The target was a DUF4269 domain-containing protein from Cytophagales.

Target sequence: MNYTNWHDIDYLQSGSVQQRAAYELLSRHAVLLRLAEFDPVLVGTFPLDITVHGSDLDIICEVYGEENFLKTVDERFGQYDQYVSYRTVIGGVTSTIARFWIEEYEVEIFGQPIPTRQQNGYRHMVIEARLLELGGATFKAAITRAKSEGLKTEPSFANQLRLSGDPYQSLLTVEGMSDEAIRMLFK

Starting binder sequence: MTIVELSFKFKDGRTLPITLPIGPDFDIDEFVADFRAEHSEDYSEKEFRWIDRSLRQLYALVQRLQ

A model of the two together, with the target as the first chain:
Amino acid sequence: MNYTNWHDIDYLQSGSVQQRAAYELLSRHAVLLRLAEFDPVLVGTFPLDITVHGSDLDIICEVYGEENFLKTVDERFGQYDQYVSYRTVIGGVTSTIARFWIEEYEVEIFGQPIPTRQQNGYRHMVIEARLLELGGATFKAAITRAKSEGLKTEPSFANQLRLSGDPYQSLLTVEGMSDEAIRMLFK
Amino acid sequence: MTIVELSFKFKDGRTLPITLPIGPDFDIDEFVADFRAEHSEDYSEKEFRWIDRSLRQLYALVQRLQ
Repeated sequence: MNYTNWHDIDYLQSGSVQQRAAYELLSRHAVLLRLAEFDPVLVGTFPLDITVHGSDLDIICEVYGEENFLKTVDERFGQYDQYVSYRTVIGGVTSTIARFWIEEYEVEIFGQPIPTRQQNGYRHMVIEARLLELGGATFKAAITRAKSEGLKTEPSFANQLRLSGDPYQSLLTVEGMSDEAIRMLFK
Repeated sequence: MTIVELSFKFKDGRTLPITLPIGPDFDIDEFVADFRAEHSEDYSEKEFRWIDRSLRQLYALVQRLQ
């Protein structure tokens, strides 16, 4: 069974061209190190190697003091191009976000008062990684094609597996499934 | 209704706070058009494109998280 330490981006060094480029950019700018007190995790398409043109770098953080987090991120990253920050409350959970550009990459830093391994972004990534492992190269190519045609990641996975309902919720049901049950989804 | 508070940070140090009251009747196209009309001499076209794109990205994010 393959195990990836998602908290450490070193796995990107031995990956695709896109993954290696992301590793070099994030390391050169010390992005995760400059977020270390917030338990940062790179999530989304770069860890999974399913990027398309325009894919951004998504970093989730564990954040309990929203004002302090936004002040800190503004101080450390606010000089990057097109810097914008925002906060909102959805389902009783405060979300704080900053977006900006480093060179040709758009970066999103996303904070919630939830351990990063329990955030939906992490959970989706782990589920999707498992699905890519079990589905193999043919499945991965189908996901990448759907994304190139304009679907977002979770809708792409849900569509390929014929899951009904809201793809962001239906995909979470895979979290509790055995490998054998998952293989039945691929048939 | 979801309230989103944004802050844009310009290279010259100015900030632009915007509040999006995203509810059932909220129309992102109308909001952006009204913003451009109200602030027609306040920002460059490059800055308007940045603000427009950021508001739409955020609107899409809020719709996905709900």

All structures and effects on binding described here were inferred by computation, not observed.

The first round changed the binder's E to G at position 5, K to N at position 9 and L to I at position 65. E5 and K9 had formed salt bridges with target R87 and D74, respectively, and L65 had touched target I90 and F110. The combination was predicted to be very harmful. No reliable binding arrangement emerged, leaving the cause uncertain.

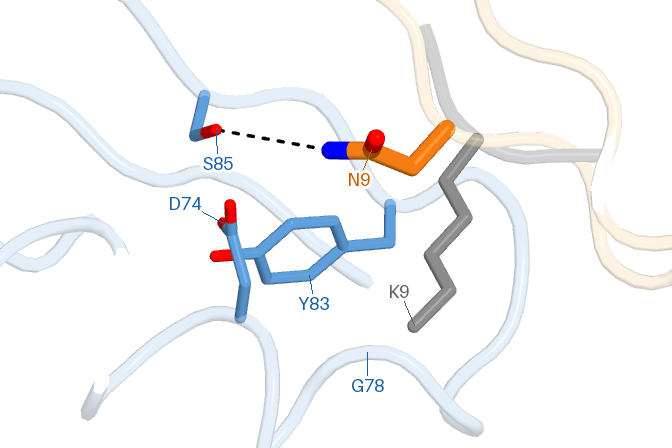
K to N at position 9 (old side chain gray, new orange), with target D74, G78, Y83 and S85 in blue. These views use one predicted model apiece and draw its polar contacts as dashes; the discussion ignores those that don't recur across predictions.

Round two changed I to L at position 18, E to R at position 38 and L to S at position 65. Only L65 had made steady target contact. Predicted to be helpful, these mutations were carried forward as the baseline. The smaller S65 kept target I90 but lost F110, while binder L61 moved from target I97 to I90. These contacts did not explain the gain.

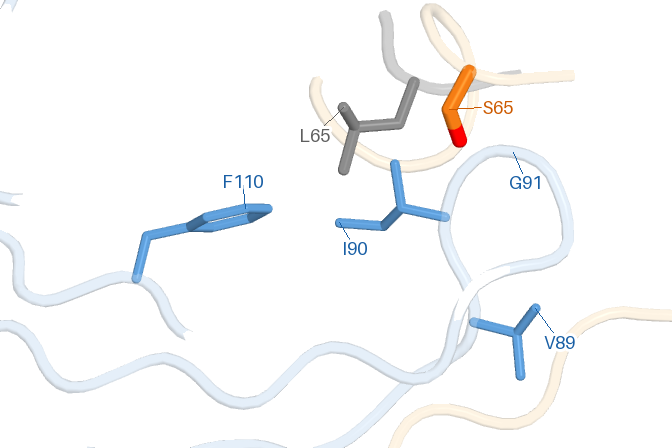
L to S at position 65, with target V89, I90, G91 and F110.

Next came V to I at position 4, K to L at position 9 and Q to N at position 57. V4 had rested on target T88, K9 had paired with D74, and Q57 had grazed R99 and E106. The predicted harm was large. L9 kept its backbone bond to target Y83 but could not form the salt bridge, a plausible cost. Binder I3 also lost its hydrogen bond to target T88.

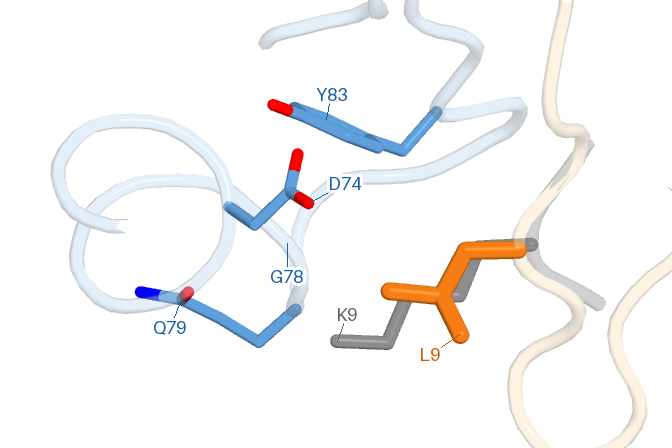
K to L at position 9, with target D74, G78, Q79 and Y83.

Round four combined K to Q at position 9, R to L at position 53 and V to L at position 62. K9 and R53 had paired with target D74 and E106, while V62 had brushed T88. This set was predicted to be severely harmful. The binder could not be placed reliably, perhaps because both positive charges were gone.

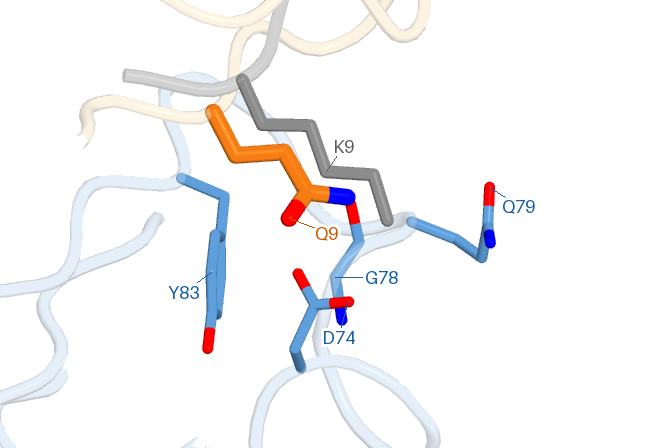
K to Q at position 9, overlaid on the earlier design's pose, with target D74, G78, Q79 and Y83.

Round five introduced I to D at position 3, K to Y at position 11 and L to Q at position 61, whose target partners had been T88, D81 and I90, respectively. The prediction was strongly harmful. Q61 gained a hydrogen bond to target Y86, apparently too little to offset losing the T88 bond and the D81 salt bridge.

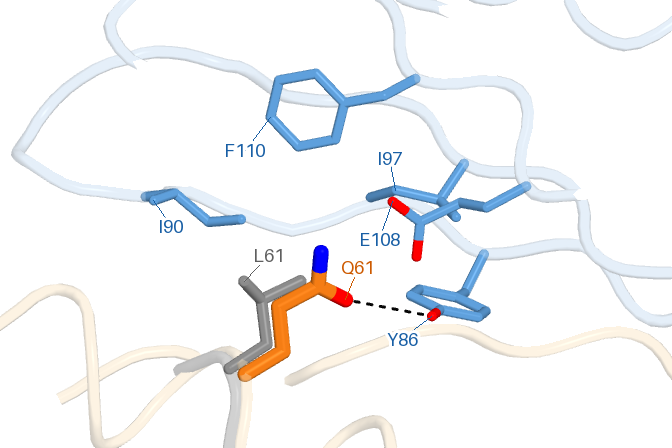
L to Q at position 61, with target Y86, I90, I97, E108 and F110.

The binder's second helix then received W to L at position 50, R to F at position 64 and S to M at position 65. W50 had touched target Q82 and Y83, R64 had met Y168, and S65 had met I90. These mutations were predicted to be very harmful. F64 reached target G121, E154 and Y168, but the binder's first strand slid two residues along the target's, suggesting that the original pairing mattered more.

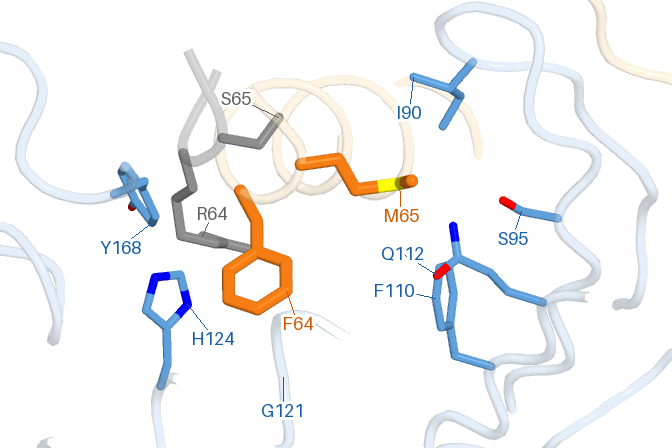
R to F at position 64 and S to M at position 65, with the old binder overlaid on the new pose and target residues including I90, G121 and Y168.

Round seven changed E to A at position 5, K to P at position 11 and R to Q at position 64, previously contacting target R87, D81 and Y168. Substantial harm was predicted. Backbone pairing with R87 survived, but the D81 salt bridge and T88 bond vanished and contact with Y168 faded, probably loosening several anchors together.

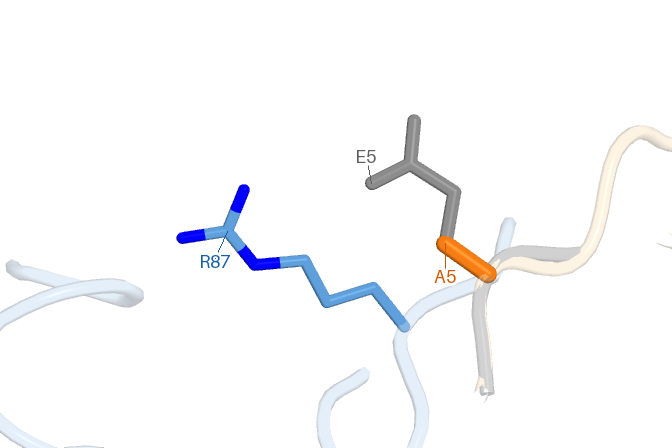
E to A at position 5, with target R87.

Round eight tried L to F at position 6, S to E at position 7 and Q to K at position 57. L6 had rested on target Y86, S7 had paired with S85, and Q57 had skimmed R99 and E106. The set was predicted to be harmful. The strand contacts persisted, and K57 formed a salt bridge with target D56 but approached R99, whose positive charge may have repelled it.

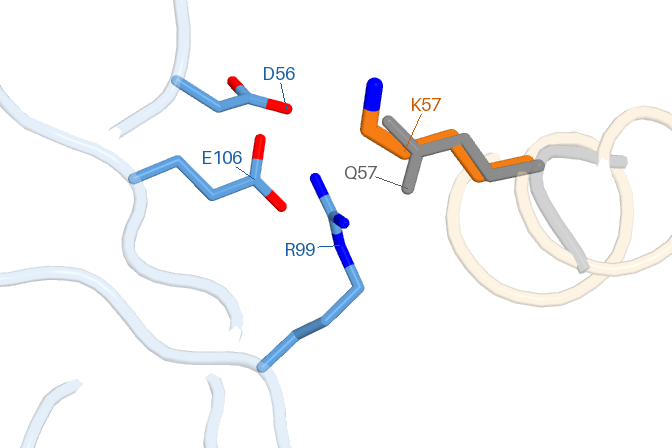
Q to K at position 57, with target D56, R99 and E106.

In round nine, F to Y at position 8 accompanied Q to S at position 57 and R to F at position 64. Their predecessors had touched target V84, R99 and E106 (lightly), and Y168. The predicted effect was harmful. Y8 retained V84, but S57 and F64 made no steady contact. Binder W50 and R53 lost polar bonds to target Q82 and E106, which likely contributed.

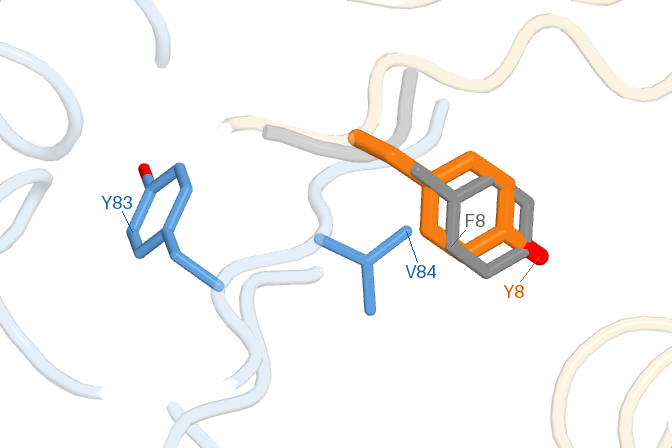
F to Y at position 8, with target Y83 and V84.

Round ten made I to V at position 3, V to L at position 4 and S to Y at position 54. I3 and V4 had engaged target T88, and S54 had grazed V84. Together they were predicted to be highly harmful. Y54 lay against target V84 and R99, but bonds to T88, Q82 and E106 disappeared, possibly displaced by the added bulk.

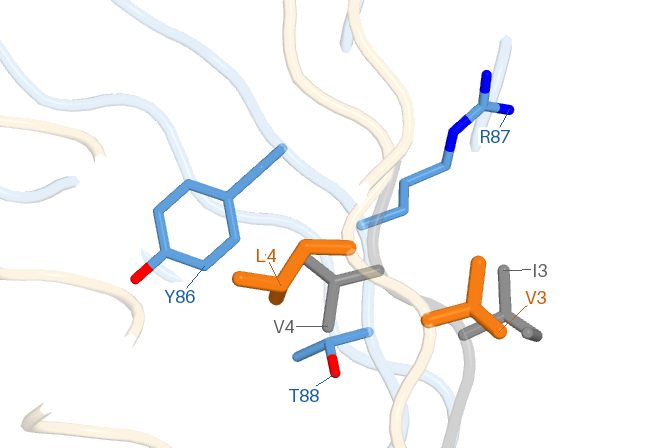
V to L at position 4 and I to V at position 3, with target Y86, R87 and T88.

Round eleven changed L to F at position 6, K to L at position 11 and Q to M at position 57, beside target Y86, D81 and R99, respectively. Harm was predicted. The new hydrophobic side chains all touched those partners, but leucine could not complement the charge of D81, a likely penalty.

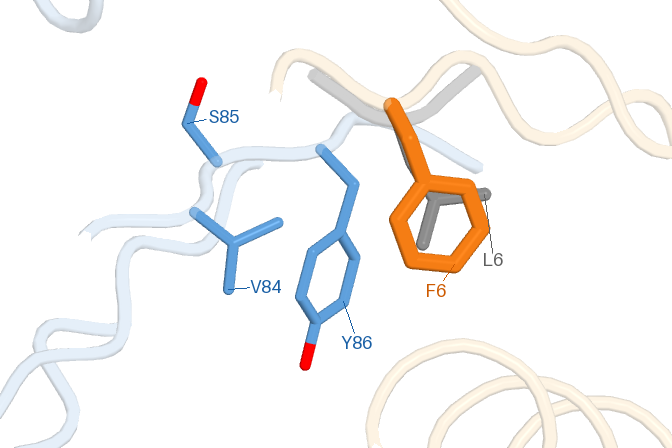
L to F at position 6, with target V84, S85 and Y86.

Round twelve brought L to V at position 6, R to K at position 53 and R to Y at position 64, formerly touching target Y86, E106 and Y168. The mutations were predicted to be harmless but offered no gain, so the baseline stood. V6 retained Y86, and a hydrogen bond from Y64 to target D166 may have balanced the fainter E106 contact and a lost T88 bond.

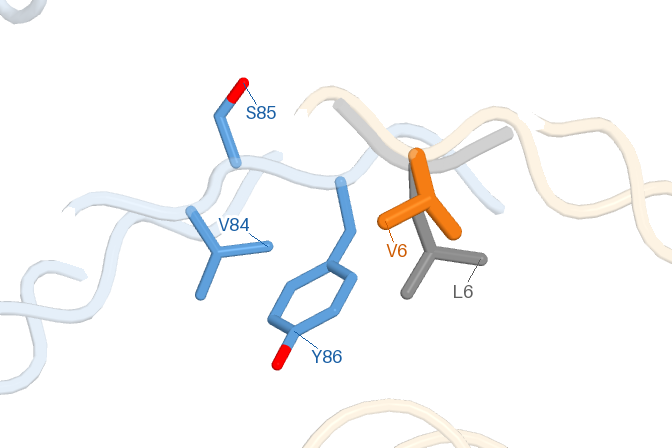
L to V at position 6, with target V84, S85 and Y86.

Round thirteen combined S to N at position 7, W to F at position 50 and L to A at position 58. S7 had paired with target S85, W50 had engaged Q82 and Y83, and L58 had touched Y86. The set was predicted to be very helpful and became the baseline. F50 gave up a hydrogen bond to Q82 but added contact with target V84, while N7 and A58 kept their partners. Binder V4, E5 and Q57 settled against target Y86, R87 and R99, suggesting that smaller helix side chains allowed a closer fit.

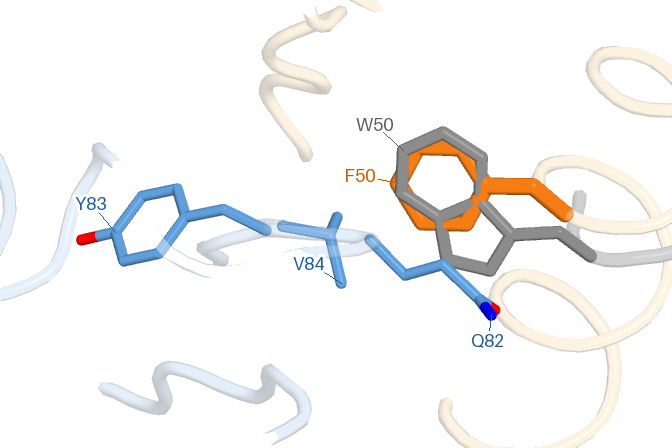
W to F at position 50, with target Q82, Y83 and V84.

Round fourteen changed I to L at position 3, Q to M at position 57 and A to R at position 58. I3 had bonded to target T88, Q57 to R99 and E106, and A58 had touched Y86. Severe harm was predicted. M57 lost the hydrogen bonds, and R58 paired with target E108 but approached the positive R99. Its bulk may have lifted the helix, which lost contact with target I90 and I97.

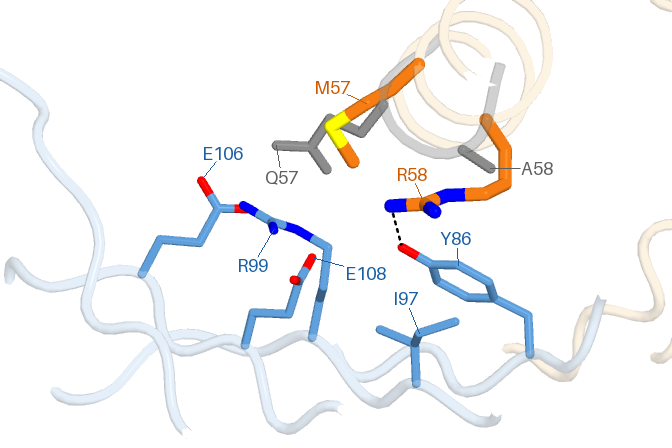
A to R at position 58 and Q to M at position 57, with target Y86, I97, R99, E106 and E108.

Round fifteen tried L to H at position 6, F to L at position 8 and K to R at position 11, facing target Y86, V84 and D81. This was predicted to be harmful. H6 and R11 kept their partners, but L8 only grazed target Y83 and V84, and binder F50 lost both. The F8 ring may have supported that patch.

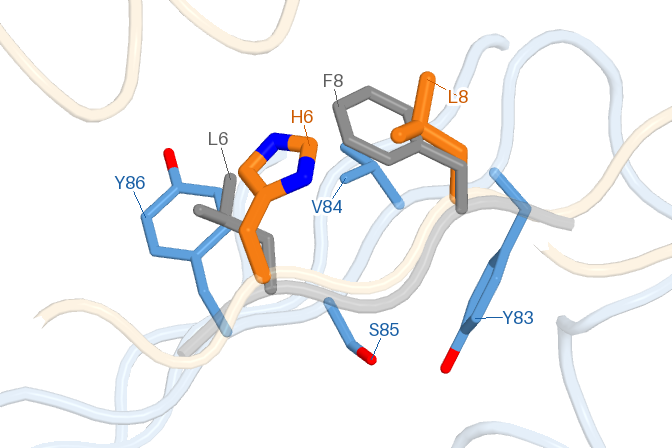
L to H at position 6 and F to L at position 8, with target Y83, V84, S85 and Y86.

Round sixteen introduced N to I at position 7, Q to R at position 57 and S to L at position 65. N7 had paired with target S85, Q57 had bonded to R99 and E106, and S65 had touched I90. The predicted effect was neutral, leaving the baseline unchanged. I7 kept the backbone pairing and L65 reached target F110. R57 formed salt bridges with target D56 and E106, perhaps offset by repulsion from R99.

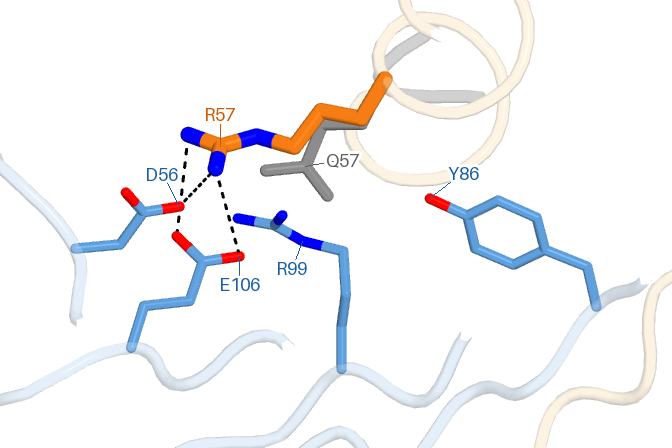
Q to R at position 57, with target D56, Y86, R99 and E106.

Round seventeen changed E to W at position 5, F to I at position 50 and L to N at position 61. E5 had engaged target R87, F50 had covered Q82 through V84, and L61 had touched I90 and I97. The mutations were predicted to be harmful. W5 added target T88 and N61 bonded to Y86, but I50 kept only Q82, and lost hydrophobic packing at positions 50 and 61 probably outweighed these additions.

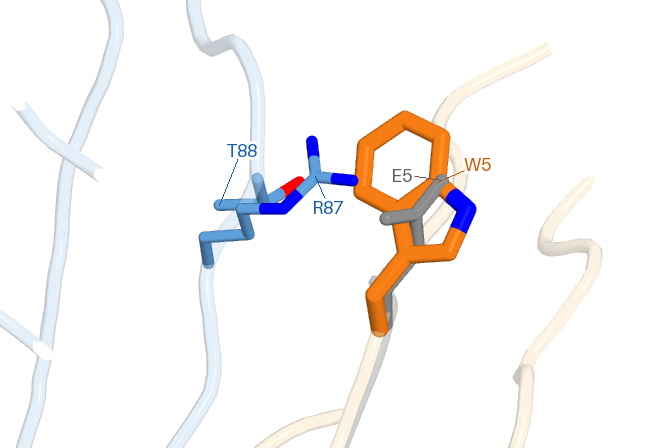
E to W at position 5, with target R87 and T88.

The best design came from round thirteen and was predicted to be far better than the start. It carried the new residues N7, L18, R38, F50, A58 and S65.

Final binder sequence: MTIVELNFKFKDGRTLPLTLPIGPDFDIDEFVADFRARHSEDYSEKEFRFIDRSLRQAYALVQRSQ

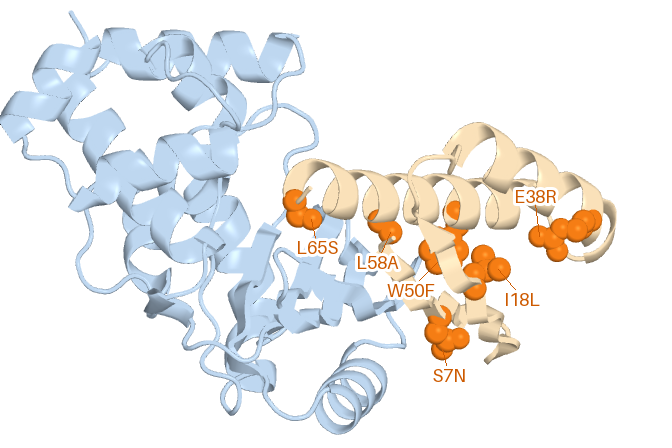
The final complex, with the target pale blue, the binder pale orange and side chains differing from the start as orange spheres.

Overall, the predictions favored a binder strand whose positions 5, 7 and 9 paired through the backbone with target R87, S85 and Y83, with hydrophobic side chains at 4, 6 and 8 covering target T88, Y86 and V84. They favored positive charges at binder positions 9 and 11, opposite target D74 and D81. On the binder helix, they favored phenylalanine at 50, a polar partner for target R99 and E106 at 57, a small residue at 58 and a hydrophobic one at 61. Changes to avoid were removing the charges at 9 or 11, adding bulk at 54 or 58, and shifting the strand pairing. Because mutations always came in groups, each single-position preference remained an inference.